The starting design was an antibody Fv modelled against a nitroreductase/quinone reductase family protein from Actinomycetes. All structures here were predicted, and every statement about binding comes from scoring those models rather than from experiment.

Target: MTLEVPGRRTRRTTAVPLALAEHEGERYLVAILGADTHWVRNVHANGNRGVLRRGRRETVQLEEVDPGDSAPILRHYLTCAPGARPHLPVDQRAALEDFERIAPQFPVFRLSTDIPVTEKNPRDDFESGEERT

Starting design: VH: EVQLQQSGVELVRAGSSVKMSCKASGYTFTDYAMNWVKQRPGQGLEWIGYNIPEVDKTTYNEKFKGKTTLTVDKSSNTAYMQLRSLTSEDSAVYFCARLPLFGPESEFDYWGQGTTLTVSS VL: DIQMTQIPSSLSASLGDRVSISCRASQDIYNSVNWYQQKPDGTIKLLIYFTNKLQSGVPSRFSGSGSGTDYSLTISNLEQEDIATYFCQQVQKLPFTFGGGTKLEIK

Backbone model:
Amino acid sequence: MTLEVPGRRTRRTTAVPLALAEHEGERYLVAILGADTHWVRNVHANGNRGVLRRGRRETVQLEEVDPGDSAPILRHYLTCAPGARPHLPVDQRAALEDFERIAPQFPVFRLSTDIPVTEKNPRDDFESGEERT
Amino acid sequence: EVQLQQSGVELVRAGSSVKMSCKASGYTFTDYAMNWVKQRPGQGLEWIGYNIPEVDKTTYNEKFKGKTTLTVDKSSNTAYMQLRSLTSEDSAVYFCARLPLFGPESEFDYWGQGTTLTVSS
Amino acid sequence: DIQMTQIPSSLSASLGDRVSISCRASQDIYNSVNWYQQKPDGTIKLLIYFTNKLQSGVPSRFSGSGSGTDYSLTISNLEQEDIATYFCQQVQKLPFTFGGGTKLEIK
């Protein structure tokens, strides 16, 4: 799949092929080259938003997971994204503590569909946990 | 139309240094790591290391640290390998090969034609 | 480092034959194995990646299989152009390592 985001300097659209991981109902991207990777810096410069292209285009928010919470996601990522394996100093069989040690080096982003604010009902505080058909 | 064009045959004296090149075309240079691989006559393949142009980071096989320096010039889409303190053990064919950084798998999908290095005493 | 033991080191077969080449890894590599062909002129190309995925432009008579530590490349209906040396490679963990190679000759 591809993440599209405006370049932070040129403002032209950049496109990066990235492996997407699904874990416990959430979608994640991992910066396997670290925080200094261009797509990470471009995402931050674009308000933590981008466009996910997987046949169809989806506008997404990218929320960085606290490194204290990202270790299980990193271990799962190595299972479902083989292209990442050479870039991490641990393998998918390593103890969770080993992933906790390296987690600050590999930012993890949770993806969600970007929802326009103008569609919120001003009387509702929040809708959570309810499904509509 | 992806091409990796390597520099020509090298004949050099023991104790000297050599720098060879791998010029890339037909793809976005920063989307791939550039790998270097050694093949001694009649022998298998050894991974030397790679450079990641996206972040200008180099990773070496420990066996080749101190022997080699891997660099890139992003303006010319060219990767370089320098070998120093040459001995007869360095006589080999050297390949460059690209590795996708962000793809779902890890494979060397395109290789250069090889550069033959002969080290004379 | 992960050692890749490739057998046989050489192989002689007839046109139209089916042959298999084996690679064993010193530890589980989770299907992260590639296969390469080196022609007699020294040029190298990718045949198979991630155990069994066929590279674009490679004939379907090439196939890969395996799991865990044991992997193989199969060439069916051998053709003259298949005269080459074949290498496996693990890409699970750095340093990347290759099998010792299998030189294929046709009688």

Residues are numbered sequentially along each chain, not by an antibody scheme. In CDR-H3, VH F102 lay against target V16, P17, L18, L33 and T37, while VH P104 made a backbone hydrogen bond with target G83. CDR-H2 reached target L33, T37, H38 and H87. VL covered target P82 and P86 and hydrogen-bonded to target R85, Q92 and R93. Each mutant was built on the baseline, the best design up to that point.

## Mutant 1: VH Y50N, VH F102L, VL Y30E

VH Y50 had hydrogen-bonded to target H87, and VH F102 had covered the patch around target L18 and L33. VL Y30 had lain along target Q92 and R93, bonding to R93 and, through its backbone, to R85.

The mutant was predicted to bind worse and was dropped. VH N50 made no lasting contact, VH L102 touched only target L18, I32 and L33, and VL E30 bonded to target Q92 and R85 but lost R93. Removing aromatic surface probably hurt, though no single swap could be blamed.

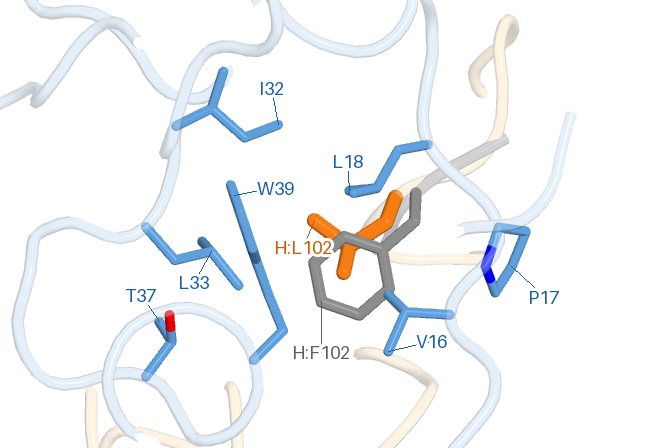
VH F102L beside target V16, P17, L18, I32, L33 and T37, with the old side chain gray, the new one orange and target residues blue. Dashes in these pictures mark polar contacts in a single prediction; the discussion ignores those that don't recur across predictions.

## Mutant 2: VH E54D

VH E54 had rested against target T37 and H38 and hydrogen-bonded to the H38 backbone.

The modelled interaction was essentially unchanged, so the baseline stayed. VH D54 kept those contacts and added a bond from its own backbone to target H38, while VH F102 lost target P17. Either acid apparently suited the start of this helix.

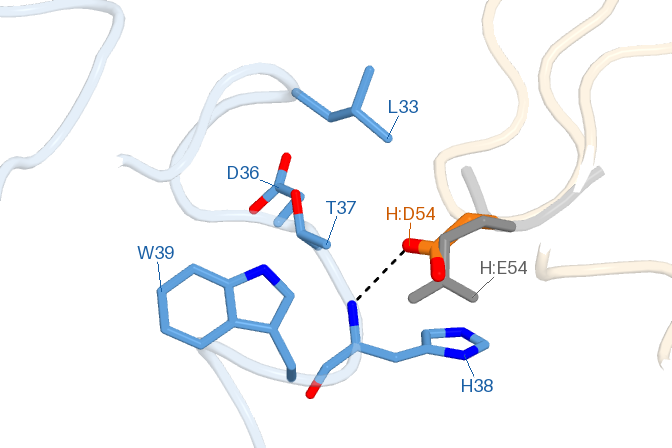
VH E54D with target D36, T37, H38 and W39.

## Mutant 3: VH A33S, VH E54Y

VH A33 had made no consistent contact, and VH E54 had engaged target T37 and H38.

The predicted effect was neutral, and neither swap was kept. VH S33 stayed clear of the target, while VH Y54 lay against target W39 and bonded to its backbone. VH D31 gained target P17 and VH V55 gained target L33 and T37, but VH Y50 lost its bond to target H87. Gains and losses may have cancelled.

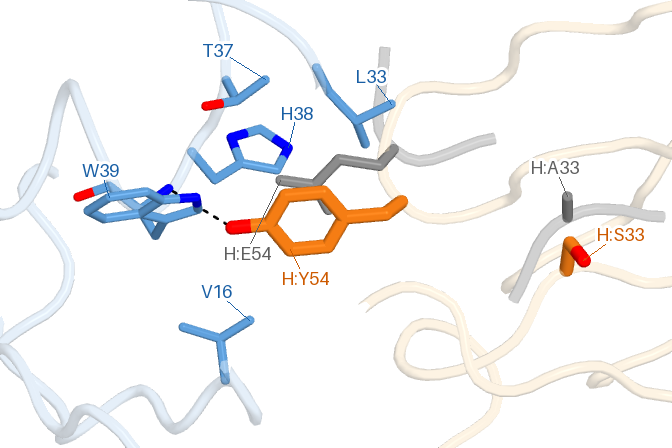
VH E54Y and A33S near target T37, H38 and W39.

## Mutant 4: VH G103S, VL F96Y

VH G103 had only grazed target G83, and VL F96 had sat against target P86.

The calculation strongly disfavored the pair, which was discarded. The complex could not be modelled reliably, leaving no contacts to interpret. A hydroxyl beside the nonpolar proline might have been costly, but the serine could also have been responsible.

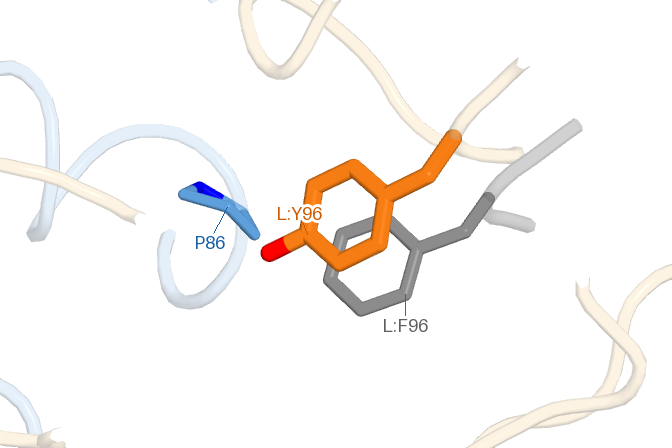
VL F96Y with target P86.

## Mutant 5: VH E54D, VH E105Y

VH E54 had contacted target T37 and H38, while VH E105 had just brushed target G83.

The modelled interface improved, and this became the baseline. VH Y105 lay against target P82, and VH D54 behaved as in mutant 2. VH T30 gained target H38 and VH S106 bonded to the target G83 backbone, although VH F102 lost target P17. Since E54D alone had been neutral, the tyrosine probably supplied the gain: aromatic faces stack well on proline rings.

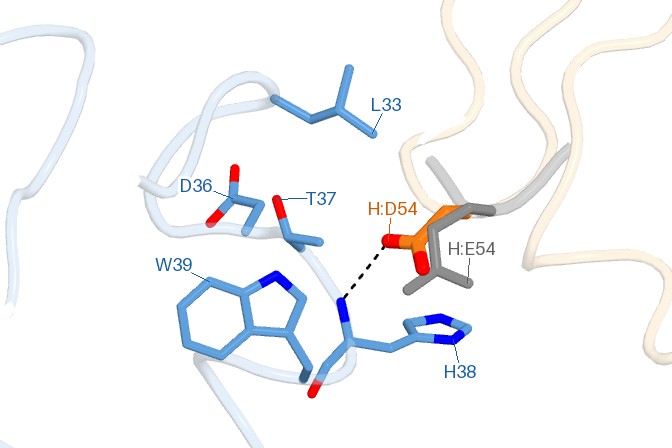
VH E54D beside target L33, T37, H38 and W39.

## Mutant 6: VH Y105H, VL S32D

VH Y105 had covered target P82, and VL S32 had hydrogen-bonded to target R85.

Predicted binding was far worse, and the baseline was retained. No trustworthy binding orientation emerged. An aspartate near an arginine looks attractive, but burying a charge requires precise geometry, and histidine offers proline a smaller, more polar ring. Either could have mattered.

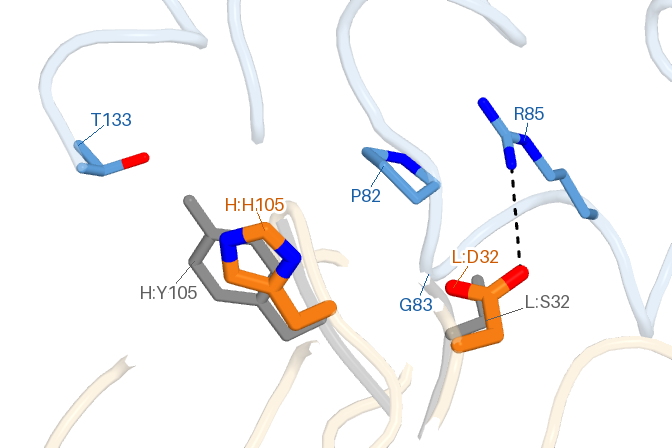
VL S32D and VH Y105H with target P82, G83 and R85.

## Mutant 7: VH D31N

VH D31 had made only glancing contact with the target strand at A15, V16 and P17.

The predicted effect was positive, and the swap was carried forward. VH N31 hydrogen-bonded to the target A15 backbone, and VH P104 gained target A19. Unlike aspartate, asparagine can donate a hydrogen bond to an exposed strand carbonyl, and it carries no charge to bury. Both properties likely helped.

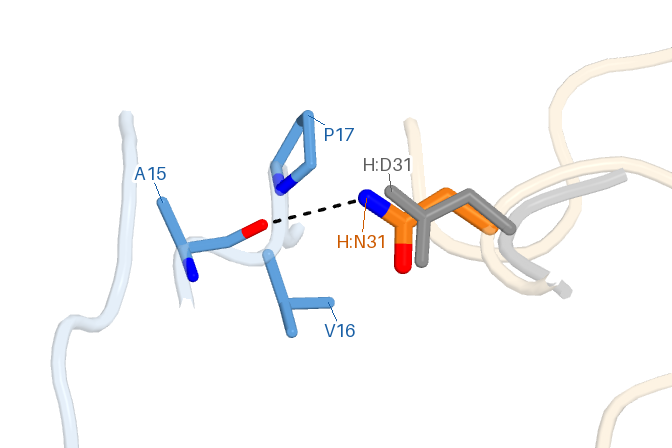
VH D31N against target A15, V16 and P17.

## Mutant 8: VH N31Y, VH D54E, VL Y30L

VH N31 had bonded to target A15, VH D54 had engaged target T37 and H38, and VL Y30 had contacted target R85, Q92 and R93.

The modelled interaction got weaker, so none was adopted. VH Y31 kept the A15 bond and spread over the strand. VH E54 added target L33 but lacked the bond from its own backbone to H38, and VL L30 lost the R93 hydrogen bond. VH L101, F102 and P104 also lost target L33, W39 and A19, respectively. Disturbance of CDR-H3 may have outweighed the local gains.

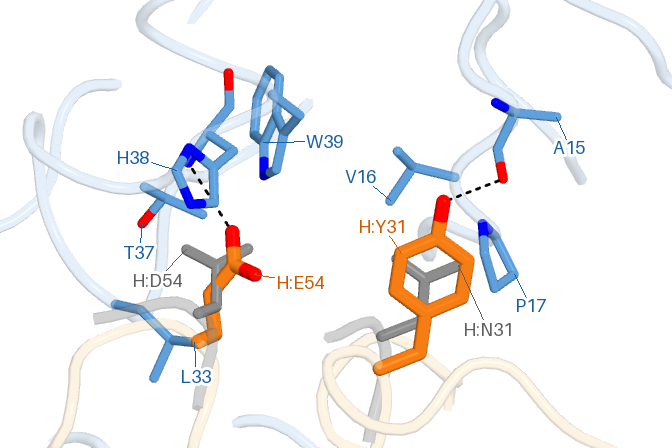
VH D54E and N31Y with target A15, V16, P17, T37 and H38.

## Mutant 9: VH Y50T

VH Y50 had both leaned on target H87 and hydrogen-bonded to it.

The calculation disfavored the swap, and tyrosine stayed. VH T50 had no persistent target contact, although VH V55 picked up target T37. Threonine was probably too short to fill the space beside the histidine.

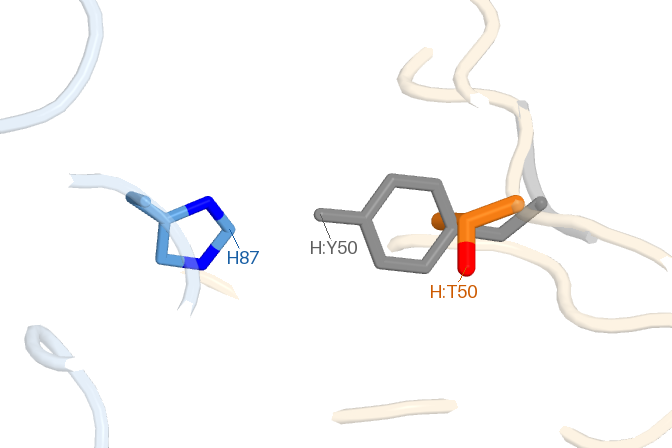
VH Y50T with target H87.

## Mutant 10: VH D54L, VH P104M, VL I29Y

VH D54 had engaged target T37 and H38, VH P104 had touched target A19 and bonded to G83, and VL I29 had skimmed target R85.

The modelled interface deteriorated sharply, and the mutant was set aside. VH L54 lost hold of the target, VH M104 kept only the backbone bond, and VL Y29 remained marginal. The VH N31 bond to target A15 also vanished, as did VH Y50 packing with target H87 and VH L101 packing with target L33. Leucine's lack of a hydrogen-bonding group plausibly contributed, but the swaps were not separated.

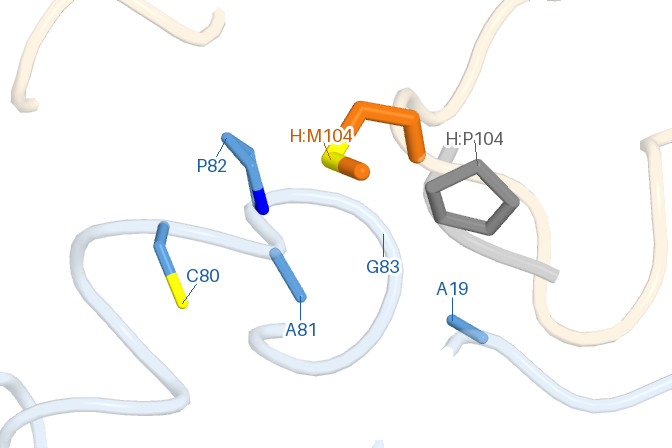
VH P104M near target A19, P82 and G83.

## Mutant 11: VH Y105L

VH Y105 had rested on target P82.

This mutant was predicted to bind worse and was not kept. VH L105 still touched the proline, so the contacts alone did not explain the loss. A broad, flat ring may fit there better than a branched aliphatic chain.

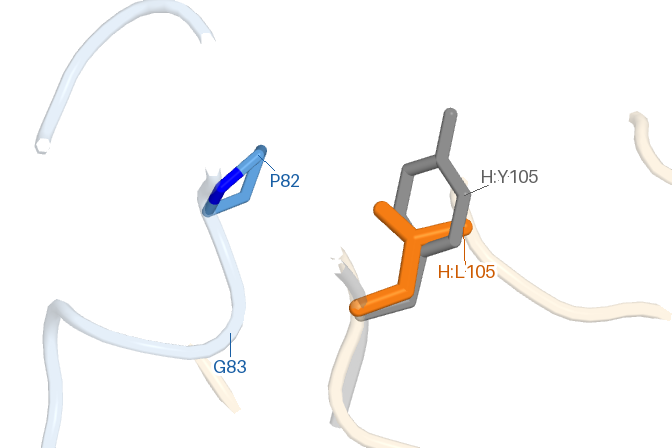
VH Y105L beside target P82 and G83.

## Mutant 12: VH N31D, VL F50W

VH N31 had bonded to the target A15 backbone, and VL F50 had lain against target P82.

The predicted effect was strongly negative, leaving the baseline in place. VH D31 again only grazed the strand. VL W50 still met target P82, but VL Y30 lost its backbone bond to target R85. Undoing mutant 7 probably explained part of the drop, and the bulkier tryptophan may have added to it.

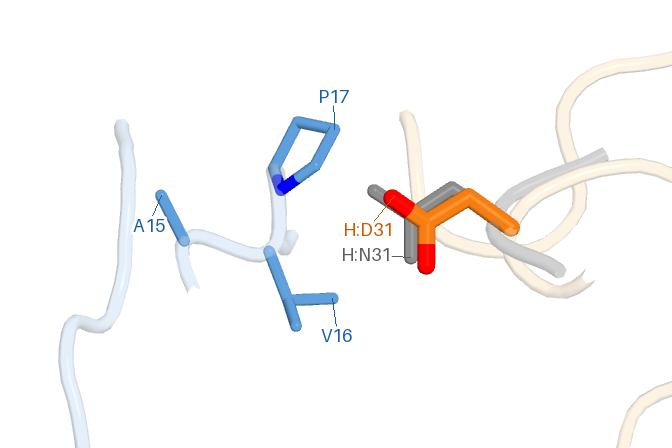
VH N31D with target A15, V16 and P17.

## Mutant 13: VH Y50M

VH Y50 had provided packing and a hydrogen bond at target H87.

Predicted binding hardly changed, and the baseline stood. VH M50 made only faint contact with the histidine, so the hydrogen bond appeared dispensable. Set against threonine, this suggested that side-chain size mattered more, perhaps by filling space within the binding site.

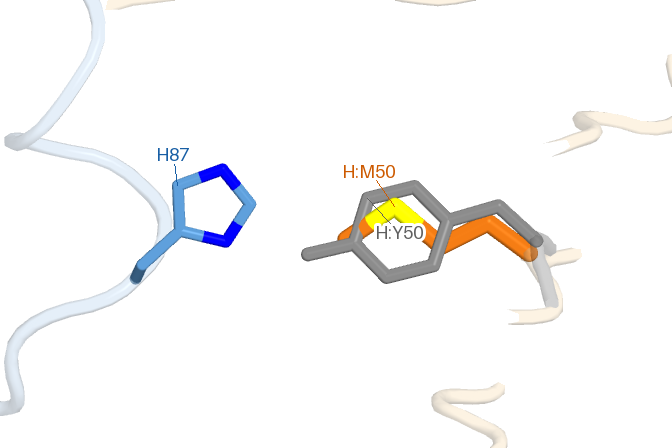
VH Y50M next to target H87.

## Mutant 14: VH T58I, VH G103E, VH P104E

VH T58 had made no regular contact. VH G103 had lightly touched target P17, A19 and G83, and VH P104 had met target A19 and bonded to G83.

The calculation favored this mutant, and it became the baseline. VH I58 stayed off the target, VH E103 lay against target P17, and VH E104 preserved the proline's contacts. VL Y30 and S32 lost their bonds to target R85. Added side-chain surface at P17 may have helped, but the contacts explained the gain only partly, and no swap was tested alone.

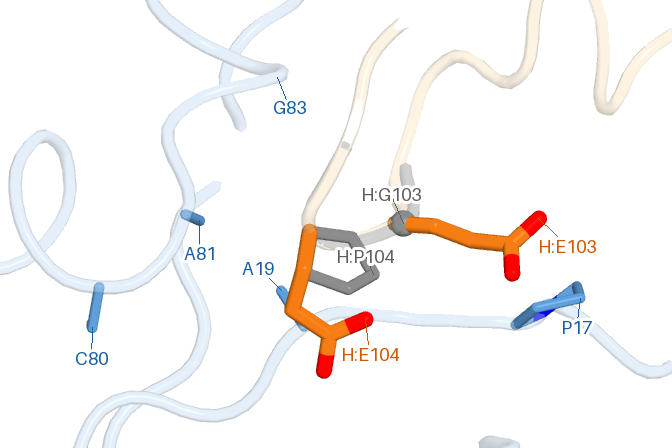
VH P104E and G103E with target P17, A19 and G83.

## Mutant 15: VH F102V

VH F102 had nestled among target V16, L18, L33, T37 and W39, with a backbone bond to A19.

The modelled interaction became much weaker, and phenylalanine was retained. VH V102 kept the backbone bond and touched target P17, L18 and I32, but lost V16, L33, T37 and W39. New bonds from VH D54 to target T37 and H38, and VH V55 contact with T37, did not compensate. Valine was probably too small to span this largely hydrophobic pocket.

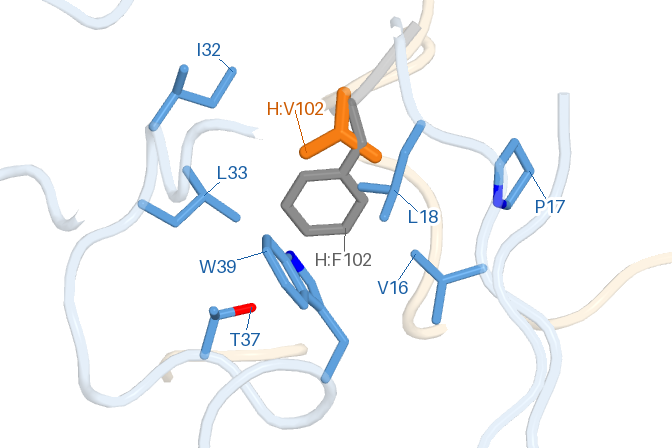
VH F102V among target V16, L18, I32, L33, T37 and W39.

## The final design and the target's preferences

Mutant 14 was the best overall and was predicted to bind far better than the start, with a confidently modelled interface. It carried VH D31N, E54D, T58I, G103E, P104E and E105Y, with VL unchanged.

Final design: VH: EVQLQQSGVELVRAGSSVKMSCKASGYTFTNYAMNWVKQRPGQGLEWIGYNIPDVDKITYNEKFKGKTTLTVDKSSNTAYMQLRSLTSEDSAVYFCARLPLFEEYSEFDYWGQGTTLTVSS VL: DIQMTQIPSSLSASLGDRVSISCRASQDIYNSVNWYQQKPDGTIKLLIYFTNKLQSGVPSRFSGSGSGTDYSLTISNLEQEDIATYFCQQVQKLPFTFGGGTKLEIK

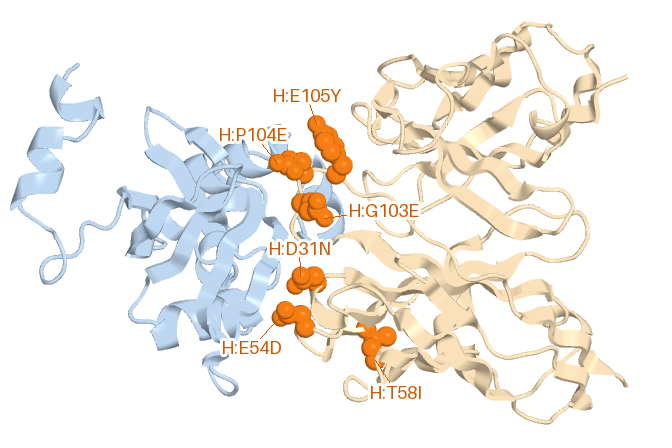
The final complex, with the target pale blue, the binder pale orange and side chains that differ from the start shown as orange spheres.

The predictions favored a large aromatic at VH 102 for the pocket around target L18, L33 and W39, tyrosine at VH 105 against target P82, and asparagine at VH 31 for the target A15 backbone. VH 50 preferred a large side chain near target H87, either tyrosine or methionine. VH 54 accommodated hydrogen-bonding residues near target H38 and W39. Glutamates fitted at VH 103 and 104, with the backbone bond to target G83 preserved.

VL Y30, F50 and F96 covered target Q92 and R93, P82 and P86, respectively. Changes to them, like VL S32D and VH D54L, appeared only in disfavored combinations, so they warrant caution without being individually ruled out. The calculations argued most clearly against valine at VH 102, threonine at VH 50, leucine at VH 105 and aspartate at VH 31.